# Notebook: a minibinder against a Dorea PD-(D/E)XK nuclease family transposase

The target is a PD-(D/E)XK nuclease family transposase from Dorea; the chain shown may be one domain of it. The binder is a 77-residue minibinder. No laboratory measurements inform these notes: the structures and the binding effects alike are computational predictions.

Target sequence: MNQRKSLKELNLLDKFLFDEAMDDQENVKTMLDIIFLNTRGKHPELVSPELIELLKYMERSTDEVSGECKSKRIQEMHRRVCQIKASEKTEVKYMQAWEEQIMIRQEGITEGRIEGEKIGRLRGKRELLEKLSDKFSIEQISEMLEIDISELKNIMKEIQNEKYL

Starting design: MEEEEEIEEIARRLIEGFKTLKRLYKRAKNGPEEERQRIANAAVLLIRLSRHVLGPLASLGDEIRNAYNDLMMEILE

Modelled complex:
């Protein structure tokens, strides 16, 4: 059975933590400042070190990675992320979101019909899915399209089987 | 009033972000794959931020949708 990460184990790439963190306008501004400052730097044709640090932090949102960052903006964002992870209200909200997802899967019909329509449209876009797979990991595609990774794996398997047959 | 002004500013900055990532990706095409992948990863983050702050892409104005589409076309060729 799939193991659930605790709130403290989440990284900013995890949807729940990302959504909680980006409710804070200071974190939204931090993300945009880092991206916007690449356009105003002395070497606008290069990926800035600060953007590289941001991407690494998003993948592993820990004290260790924050401490390795030279960016004070990322360090300040990490402090706010730690406050989120320490919040009892957020912990309750995280557990409720998990329980809600379990109940939706068990009761399935309405959410399954909406998901089924989304999945059906994706099956009709085989060329798009193949192009996305060339550039993005399945986890990234799952995030971009907001499709459960199990379902996306099934769709990709069906596409591969059609190729063989 | 001030909330609407803040949302408009965030939208403007998101447009600039998509355009920035398009430019960076274009310049990285003859460079290391690792650099192109970092730019693609940043694009995914910017898409998620846009959805969180402004809502689904279909509900947004043409300028931000066009900037997003231009970036994705550059990445996917």
């Amino acid at each position: 059975m799939n193991q659930r990460k605790s709130l403290k184990e989440l990284n900013l790439l995890d949807k729940f933590l990302f959504d909680e963190a980006m409710d804070d306008q200071e974190n939204v501004k931090t993300m945009l400042d880092i991206i916007f400052l690449n356009t105003r730097g002395k070497h606008p044709e290069l990926v800035s070190p600060e953007l590289i640090e941001l991407l690494k932090y998003m993948e592993r949102s820990t004290d260790e990675v924050s401490g390795e960052c030279k960016s004070k903006r990322i360090q300040e964002m990490h402090r706010r992320v730690c406050q989120i992870k320490a919040s009892e209200k957020t912990e309750v909200k995280y557990m409720q979101a998990w329980e809600e997802q379990i109940m939706i899967r068990q009761e399935g019909i309405t959410e399954g019909r909406i998901e089924g329509e989304k999945i059906g449209r994706l099956r009709g876009k085989r060329e798009l899915l193949e192009k996305l797979s060339d550039k993005f990991s399945i986890e990234q595609i799952s995030e971009m399209l907001e499709i459960d990774i199990s379902e996306l794996k099934n769709i990709m398997k069906e596409i591969q089987n059609e190729k063989y047959l | 009033m001030e909330e609407e002004e803040e949302i408009e500013e965030i939208a403007r900055r998101l447009i600039e972000g998509f355009k920035t990532l398009k430019r960076l990706y274009k310049r990285a095409k003859n460079g290391p794959e690792e650099e192109r992948q970092r730019i693609a990863n940043a694009a995914v983050l910017l898409i998620r931020l846009s959805r969180h702050v402004l809502g689904p892409l279909a509900s947004l104005g043409d300028e931000i949708r066009n900037a997003y589409n231009d970036l994705m076309m550059e990445i996917l060729e």

The starting design is a bundle of three helices, and helices 1 and 2 supply most of the modelled interface. Binder residues L14 and L49 cover target L32, while L45 reaches target L55 and M58. Charged and polar pairs surround this greasy core: binder R13 with target D33, R48 with E143, R51 with E146, and H52 with D19 and D23. Helix 3 adds M72, I75 and L76 near target K131 to F136.

## 1. I7→Y

Position 7 lies near the start of helix 1. In the parent sequence, I7 has no steady contact with the target. The replacement swaps an aliphatic side chain for a larger aromatic one.

Predicted affinity is essentially unchanged, so the starting design remains the parent sequence. Y7 finds no steady partner either, which probably explains the flat result: the position sits outside the working interface.

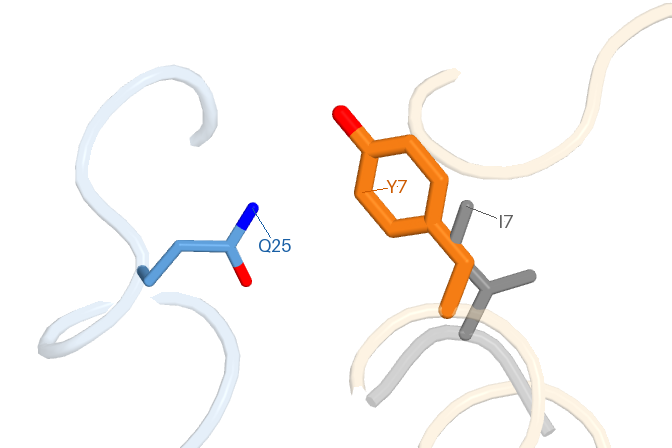
Close-up of I7→Y near target Q25, with the old side chain in gray, the new one in orange and target residues in blue. Each close-up shows one of several predicted models, with close polar atoms joined by dashes; some don't hold up in repeat predictions, and the text doesn't count them.

## 2. Q37→D / R48→I

Both positions are in helix 2. Q37 only grazes target K135. R48 does much more: it hydrogen-bonds to the backbone of target L13, lies against F18 and forms a salt bridge with E143.

The variant is predicted to bind more weakly, and neither replacement is carried forward. I48 still rests on F18 and E143, but D37 has no steady contact. Isoleucine cannot pair with the charge on E143, a likely part of the loss, though the two edits are not separated here.

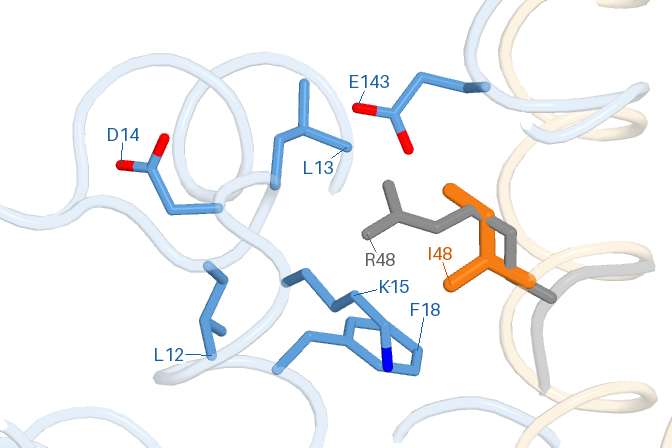
Close-up of R48→I, with target L13, F18 and E143 among the residues drawn.

## 3. L46→Y

L46, in the middle of helix 2, packs against target I35. Tyrosine keeps a large nonpolar surface but adds a ring and a hydroxyl.

The modelled interface deteriorates, and L46 stays. The model does not place this variant with confidence, so no new contacts can be read. A plausible reason is size: the bulkier ring may not fit where leucine does.

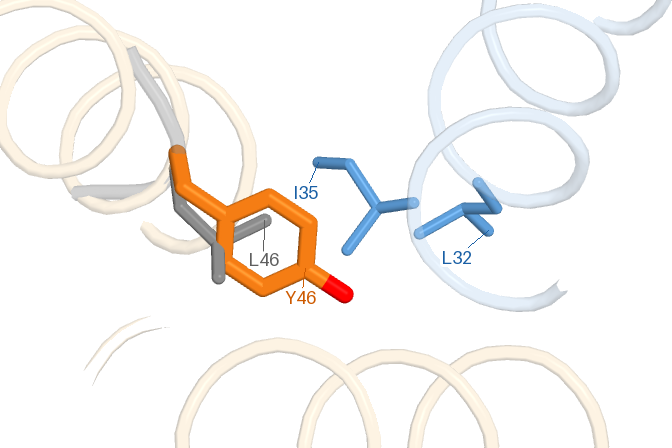
Close-up of L46→Y beside target L32 and I35.

## 4. E35→D / L49→Y

E35, near the start of helix 2, touches target V47. L49, further along the same helix, is buried among target F18, M22, V28 and L32.

This pair is computed to be strongly unfavorable, and the parent sequence does not change. Again the variant lacks a trustworthy placement. Tyrosine's bulk and polar hydroxyl probably suit the greasy site around L49 poorly, but the shortened acid at position 35 changes at the same time, so the blame cannot be assigned.

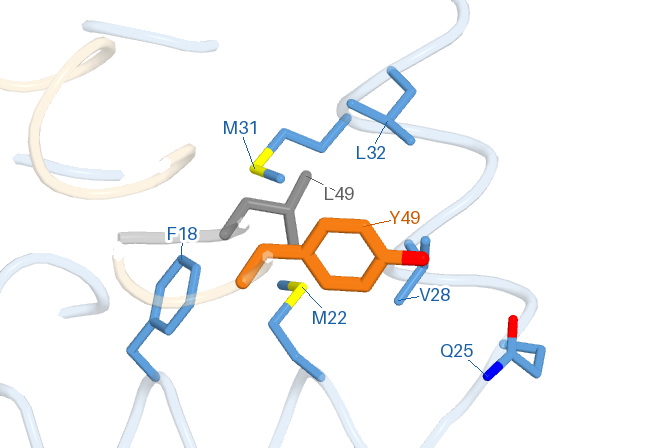
Close-up of L49→Y, with target F18, M22, V28 and L32 among the residues drawn.

## 5. E35→N

Here position 35 changes alone. E35 packs on target V47, in a loop that also contains the acidic residue E45. Asparagine is shorter than glutamate and carries no charge.

Predicted affinity increases by a large margin, and N35 enters the parent sequence. N35 still packs on V47. Elsewhere, binder L45 now meets target M31, and R51 forms a salt bridge with E143. Removing a negative charge near the acidic loop may help, but the contacts alone do not account for so large a gain.

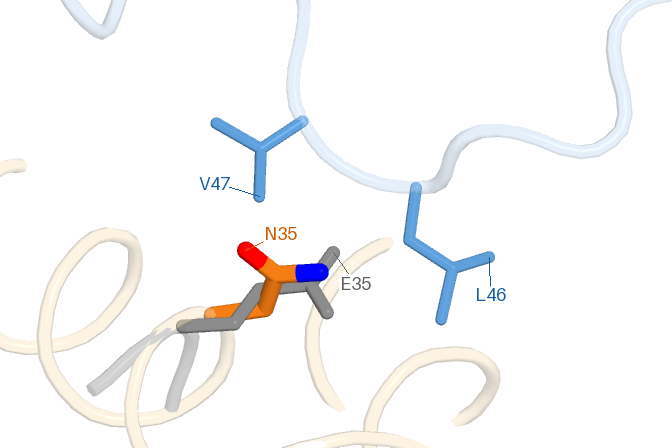
Close-up of E35→N beside target L46 and V47.

## 6. R48→D / I75→K

R48 holds its hydrogen bond to the L13 backbone and its salt bridge with E143, and packs on L13, F18 and E143. I75, near the end of helix 3, packs on target K135 and F136. Both replacements introduce a new charge.

The variant is predicted to bind far more weakly, and both edits are dropped. No reliable pose supports a reading of new contacts. Like charges offer a reasonable explanation, with D48 facing E143 and K75 facing K135, but their separate shares are unknown.

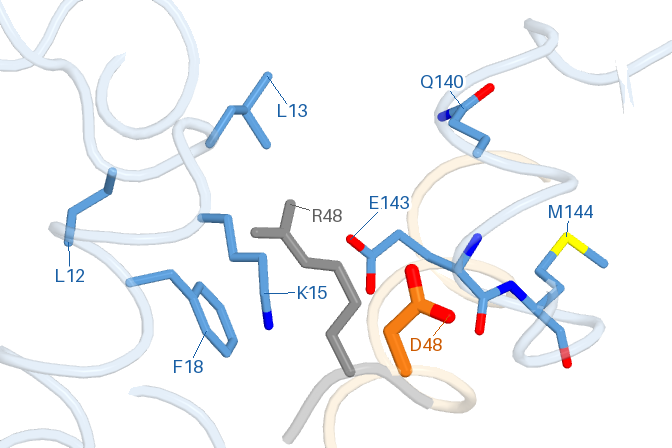
Close-up of R48→D laid onto the earlier design's pose, with target L13, F18 and E143 among the residues drawn.

## 7. T20→G / L24→Q

These positions are in the second half of helix 1. T20 makes faint contact with target I35 and F36, and L24 makes equally light contact with N38 and L46.

The modelled interface improves, and both replacements are carried forward. Q24 hydrogen-bonds to N38 and to the backbones of P44 and L46, and also packs on P44. G20 merely grazes T39, while neighboring L21 now packs there. Glutamine's polar amide suits this hydrogen-bonding site better than leucine can, a likely contribution, although the effect of G20 is not isolated.

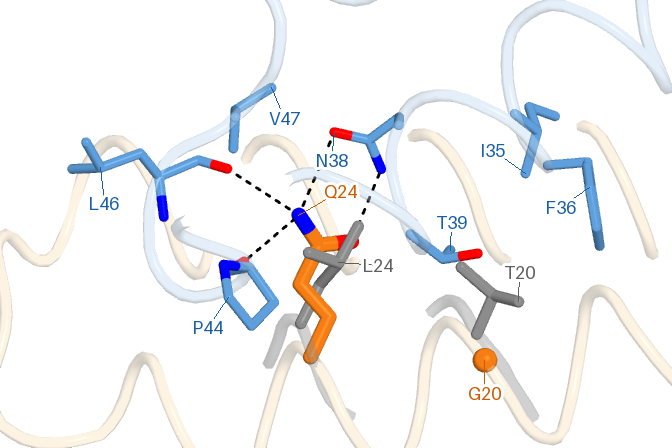
Close-up of T20→G / L24→Q, with target N38, T39, P44 and L46 among the residues drawn.

## 8. I7→Y

The first replacement returns in the updated parent sequence, which carries G20, Q24 and N35. I7 still has no steady target contact.

The change is computed to be neutral, and I7 remains. Y7 gains no lasting contact, and binder I47 no longer packs on target M144. As before, the side chain probably sits too far from the target to matter much.

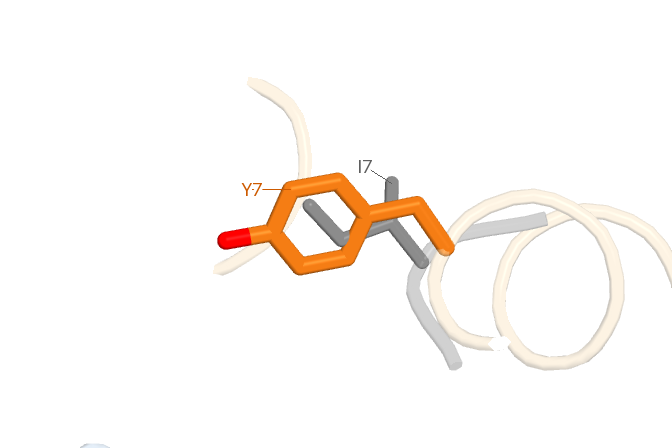
Close-up of I7→Y, where no target residue is close enough to be drawn.

## 9. R51→Q / H52→K

Both residues sit late in helix 2. R51 bonds to E143 through a salt bridge and a backbone hydrogen bond, and packs on E146, but lies near the like charge of K15. H52 hydrogen-bonds to D19 and D23 and to the backbones of D19 and M22, and packs on D19 and M22.

Predicted affinity barely moves, so the parent sequence keeps R51 and H52. Q51 hydrogen-bonds to the M144 backbone and still packs on E146. K52 keeps its packing and the D19 backbone bond, and pairs with D23. The new polar contacts may roughly offset those lost.

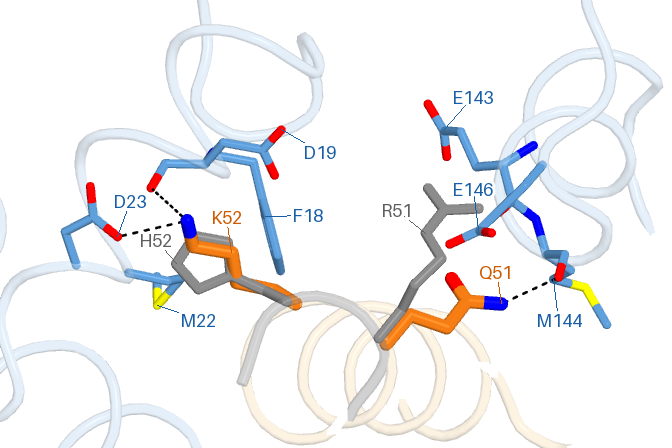
Close-up of R51→Q / H52→K, with target D19, M22, D23, E143 and E146 among the residues drawn.

## 10. G17→V

G17, midway along helix 1, has no steady target contact. Valine adds a small branched, nonpolar side chain.

The variant is predicted to bind about as tightly as its parent, and G17 stays. V17 does reach target I35 and F36, and E16 packs on F36, but binder L46 loses its contact with I35. One greasy contact may simply be replacing another.

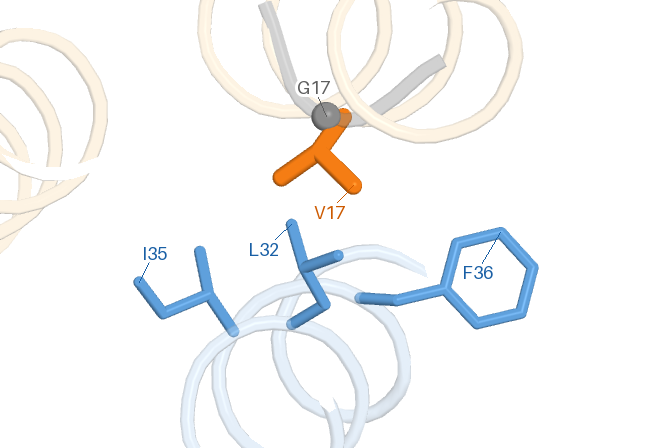
Close-up of G17→V beside target L32, I35 and F36.

## 11. R13→A / Q24→E

Both positions are in helix 1. R13 packs on target L32 and forms a salt bridge with D33. Q24 has the hydrogen bonds to N38 and to the P44 and L46 backbones.

The pair is computed to be highly unfavorable, and neither replacement is kept. A13 only brushes L32, and E24 makes light contact with N38, T39 and L46 without the former hydrogen bonds. Alanine has no charge to pair with D33, a probable part of the loss; the edits are not tested apart.

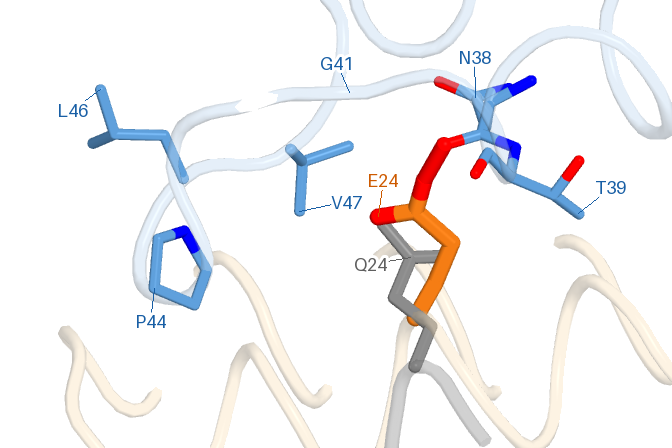
Close-up of Q24→E, with target N38, P44 and L46 among the residues drawn.

## 12. A40→R / R51→N

A40, in helix 2, packs on target F136. R51 has its salt bridge and backbone hydrogen bond to E143, its packing on E146, and K15 nearby.

Predicted affinity increases, and R40 and N51 join the parent sequence. R40 packs on K135 and F136 and hydrogen-bonds to the K135 backbone, despite the like charge of K135. N51 hydrogen-bonds to the M144 backbone and stays against E146. Binder Y25 and E33 lose their polar contacts with K135. Arginine's greater reach probably helps at position 40, but the pair shares the credit.

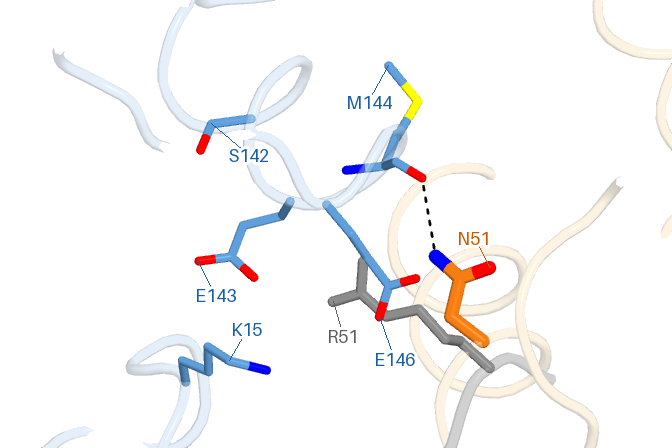
Close-up of R51→N, with target K15, E143, M144 and E146 among the residues drawn.

## 13. L14→E

L14, in helix 1, packs on target L32. Glutamate replaces a nonpolar side chain with an acidic one.

The modelled interface holds level, and L14 is retained. E14 still packs on L32; elsewhere, E6 meets target Q25 and L49 meets F18. The carbon portion of glutamate may preserve enough of leucine's contact.

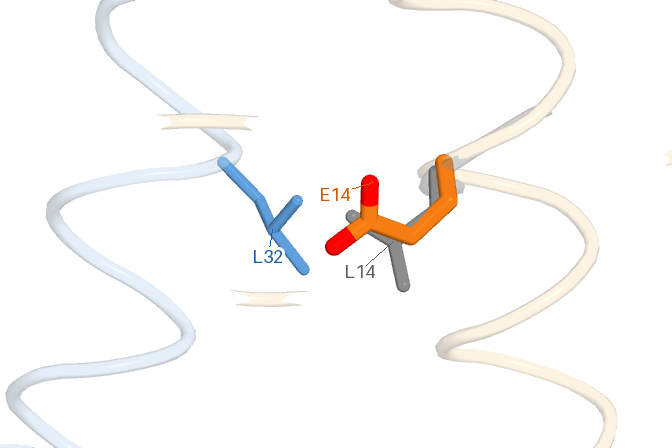
Close-up of L14→E beside target L32.

## 14. L45→E

L45, in helix 2, packs on target M31 and M58. The replacement again puts an acid where a greasy residue was.

No clear change in affinity is predicted, and L45 stays in the parent sequence. Binder E45 keeps M58 but loses M31. Meanwhile R48 hydrogen-bonds to the L12 backbone, L49 packs on F18, and H52 loses its bond to the D19 backbone. These small shifts may cancel.

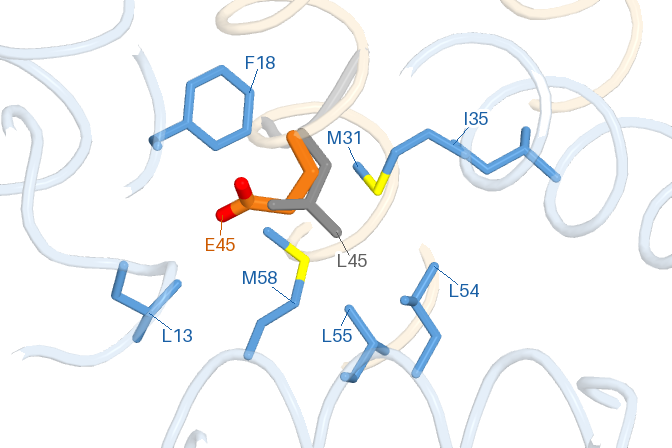
Close-up of L45→E, with target M31, L55 and M58 among the residues drawn.

## 15. R38→P / I75→Y

R38, in helix 2, packs on target V47, I52 and L55. I75, in helix 3, packs on K135 and F136.

The variant is predicted to bind more weakly, and both edits are set aside. P38 loses L55. Y75 keeps F136, and its own backbone hydrogen-bonds to K135. N35 loses V47, and N51 loses its bond to the M144 backbone. Proline tends to disrupt a helix, a likely contributor, but the tyrosine's share remains unresolved.

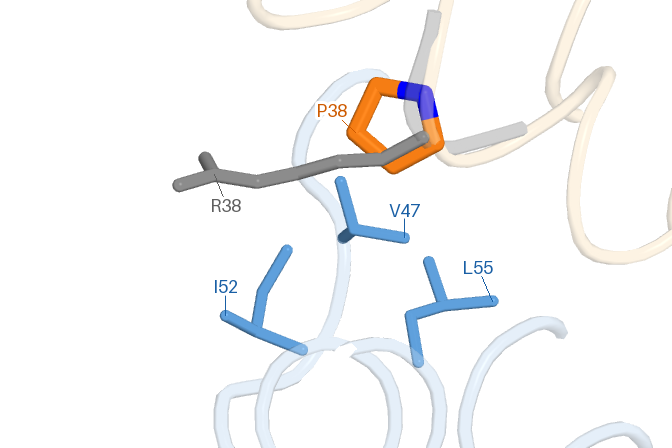
Close-up of R38→P beside target V47, I52 and L55.

## 16. R38→V

The same arginine, packed on V47, I52 and L55, is now replaced alone by valine, which is shorter and uncharged.

The change is computed to be neither favorable nor unfavorable, and R38 remains. V38 packs on V47, L51, I52 and L55, while E16 loses F36. Valine suits this nonpolar patch, but arginine's carbon chain already covers much of it.

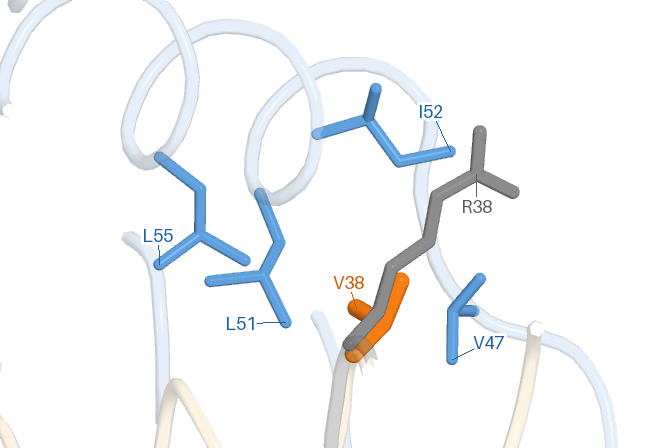
Close-up of R38→V beside target V47, L51, I52 and L55.

## The design that stands at the end

The best design is the variant from trial 12. It differs from the start by T20→G, L24→Q, E35→N, A40→R and R51→N, and is predicted to bind far more tightly than the starting design.

Final design: MEEEEEIEEIARRLIEGFKGLKRQYKRAKNGPEENRQRIRNAAVLLIRLSNHVLGPLASLGDEIRNAYNDLMMEILE

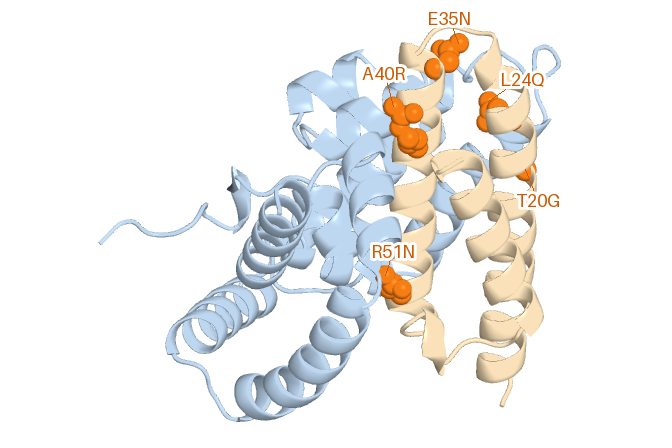
The whole final complex, with the target in pale blue, the binder in pale orange and the side chains that differ from the start as orange spheres.

## What this target wants from a binder

The predictions favor a greasy center with selective polar contacts around it. Leucine is preferred to tyrosine at position 46, facing I35. Leucine also looks suitable at 49, among M22, V28 and L32, although tyrosine there was tried only alongside another edit. Positions 14 and 45 are more forgiving, since each tolerates glutamate.

Around that center, charge should complement the target. Arginine at 48 suits E143; isoleucine and aspartate both appear in weaker variants, each with a second edit. Arginine at 13 matches D33, though its loss was tested only with Q24→E. At 52, histidine or lysine can serve D19 and D23.

Near the 44–47 loop, asparagine at 35 is the clearest single gain, clearly favored over glutamate. Glutamine at 24 fits the hydrogen-bonding site, with the caution that its evidence comes from paired edits. Arginine at 40 and asparagine at 51 are favored together, not proven separately.

Position 38 accepts arginine or valine over its nonpolar patch, but proline in this helix is a risk. Isoleucine at 75 is the safer choice beside K135 and F136, as lysine and tyrosine appear only in weaker pairs. Position 7 offers little leverage. Above all, the predictions advise against placing acids near E143, lysine near K135, or extra bulk against I35.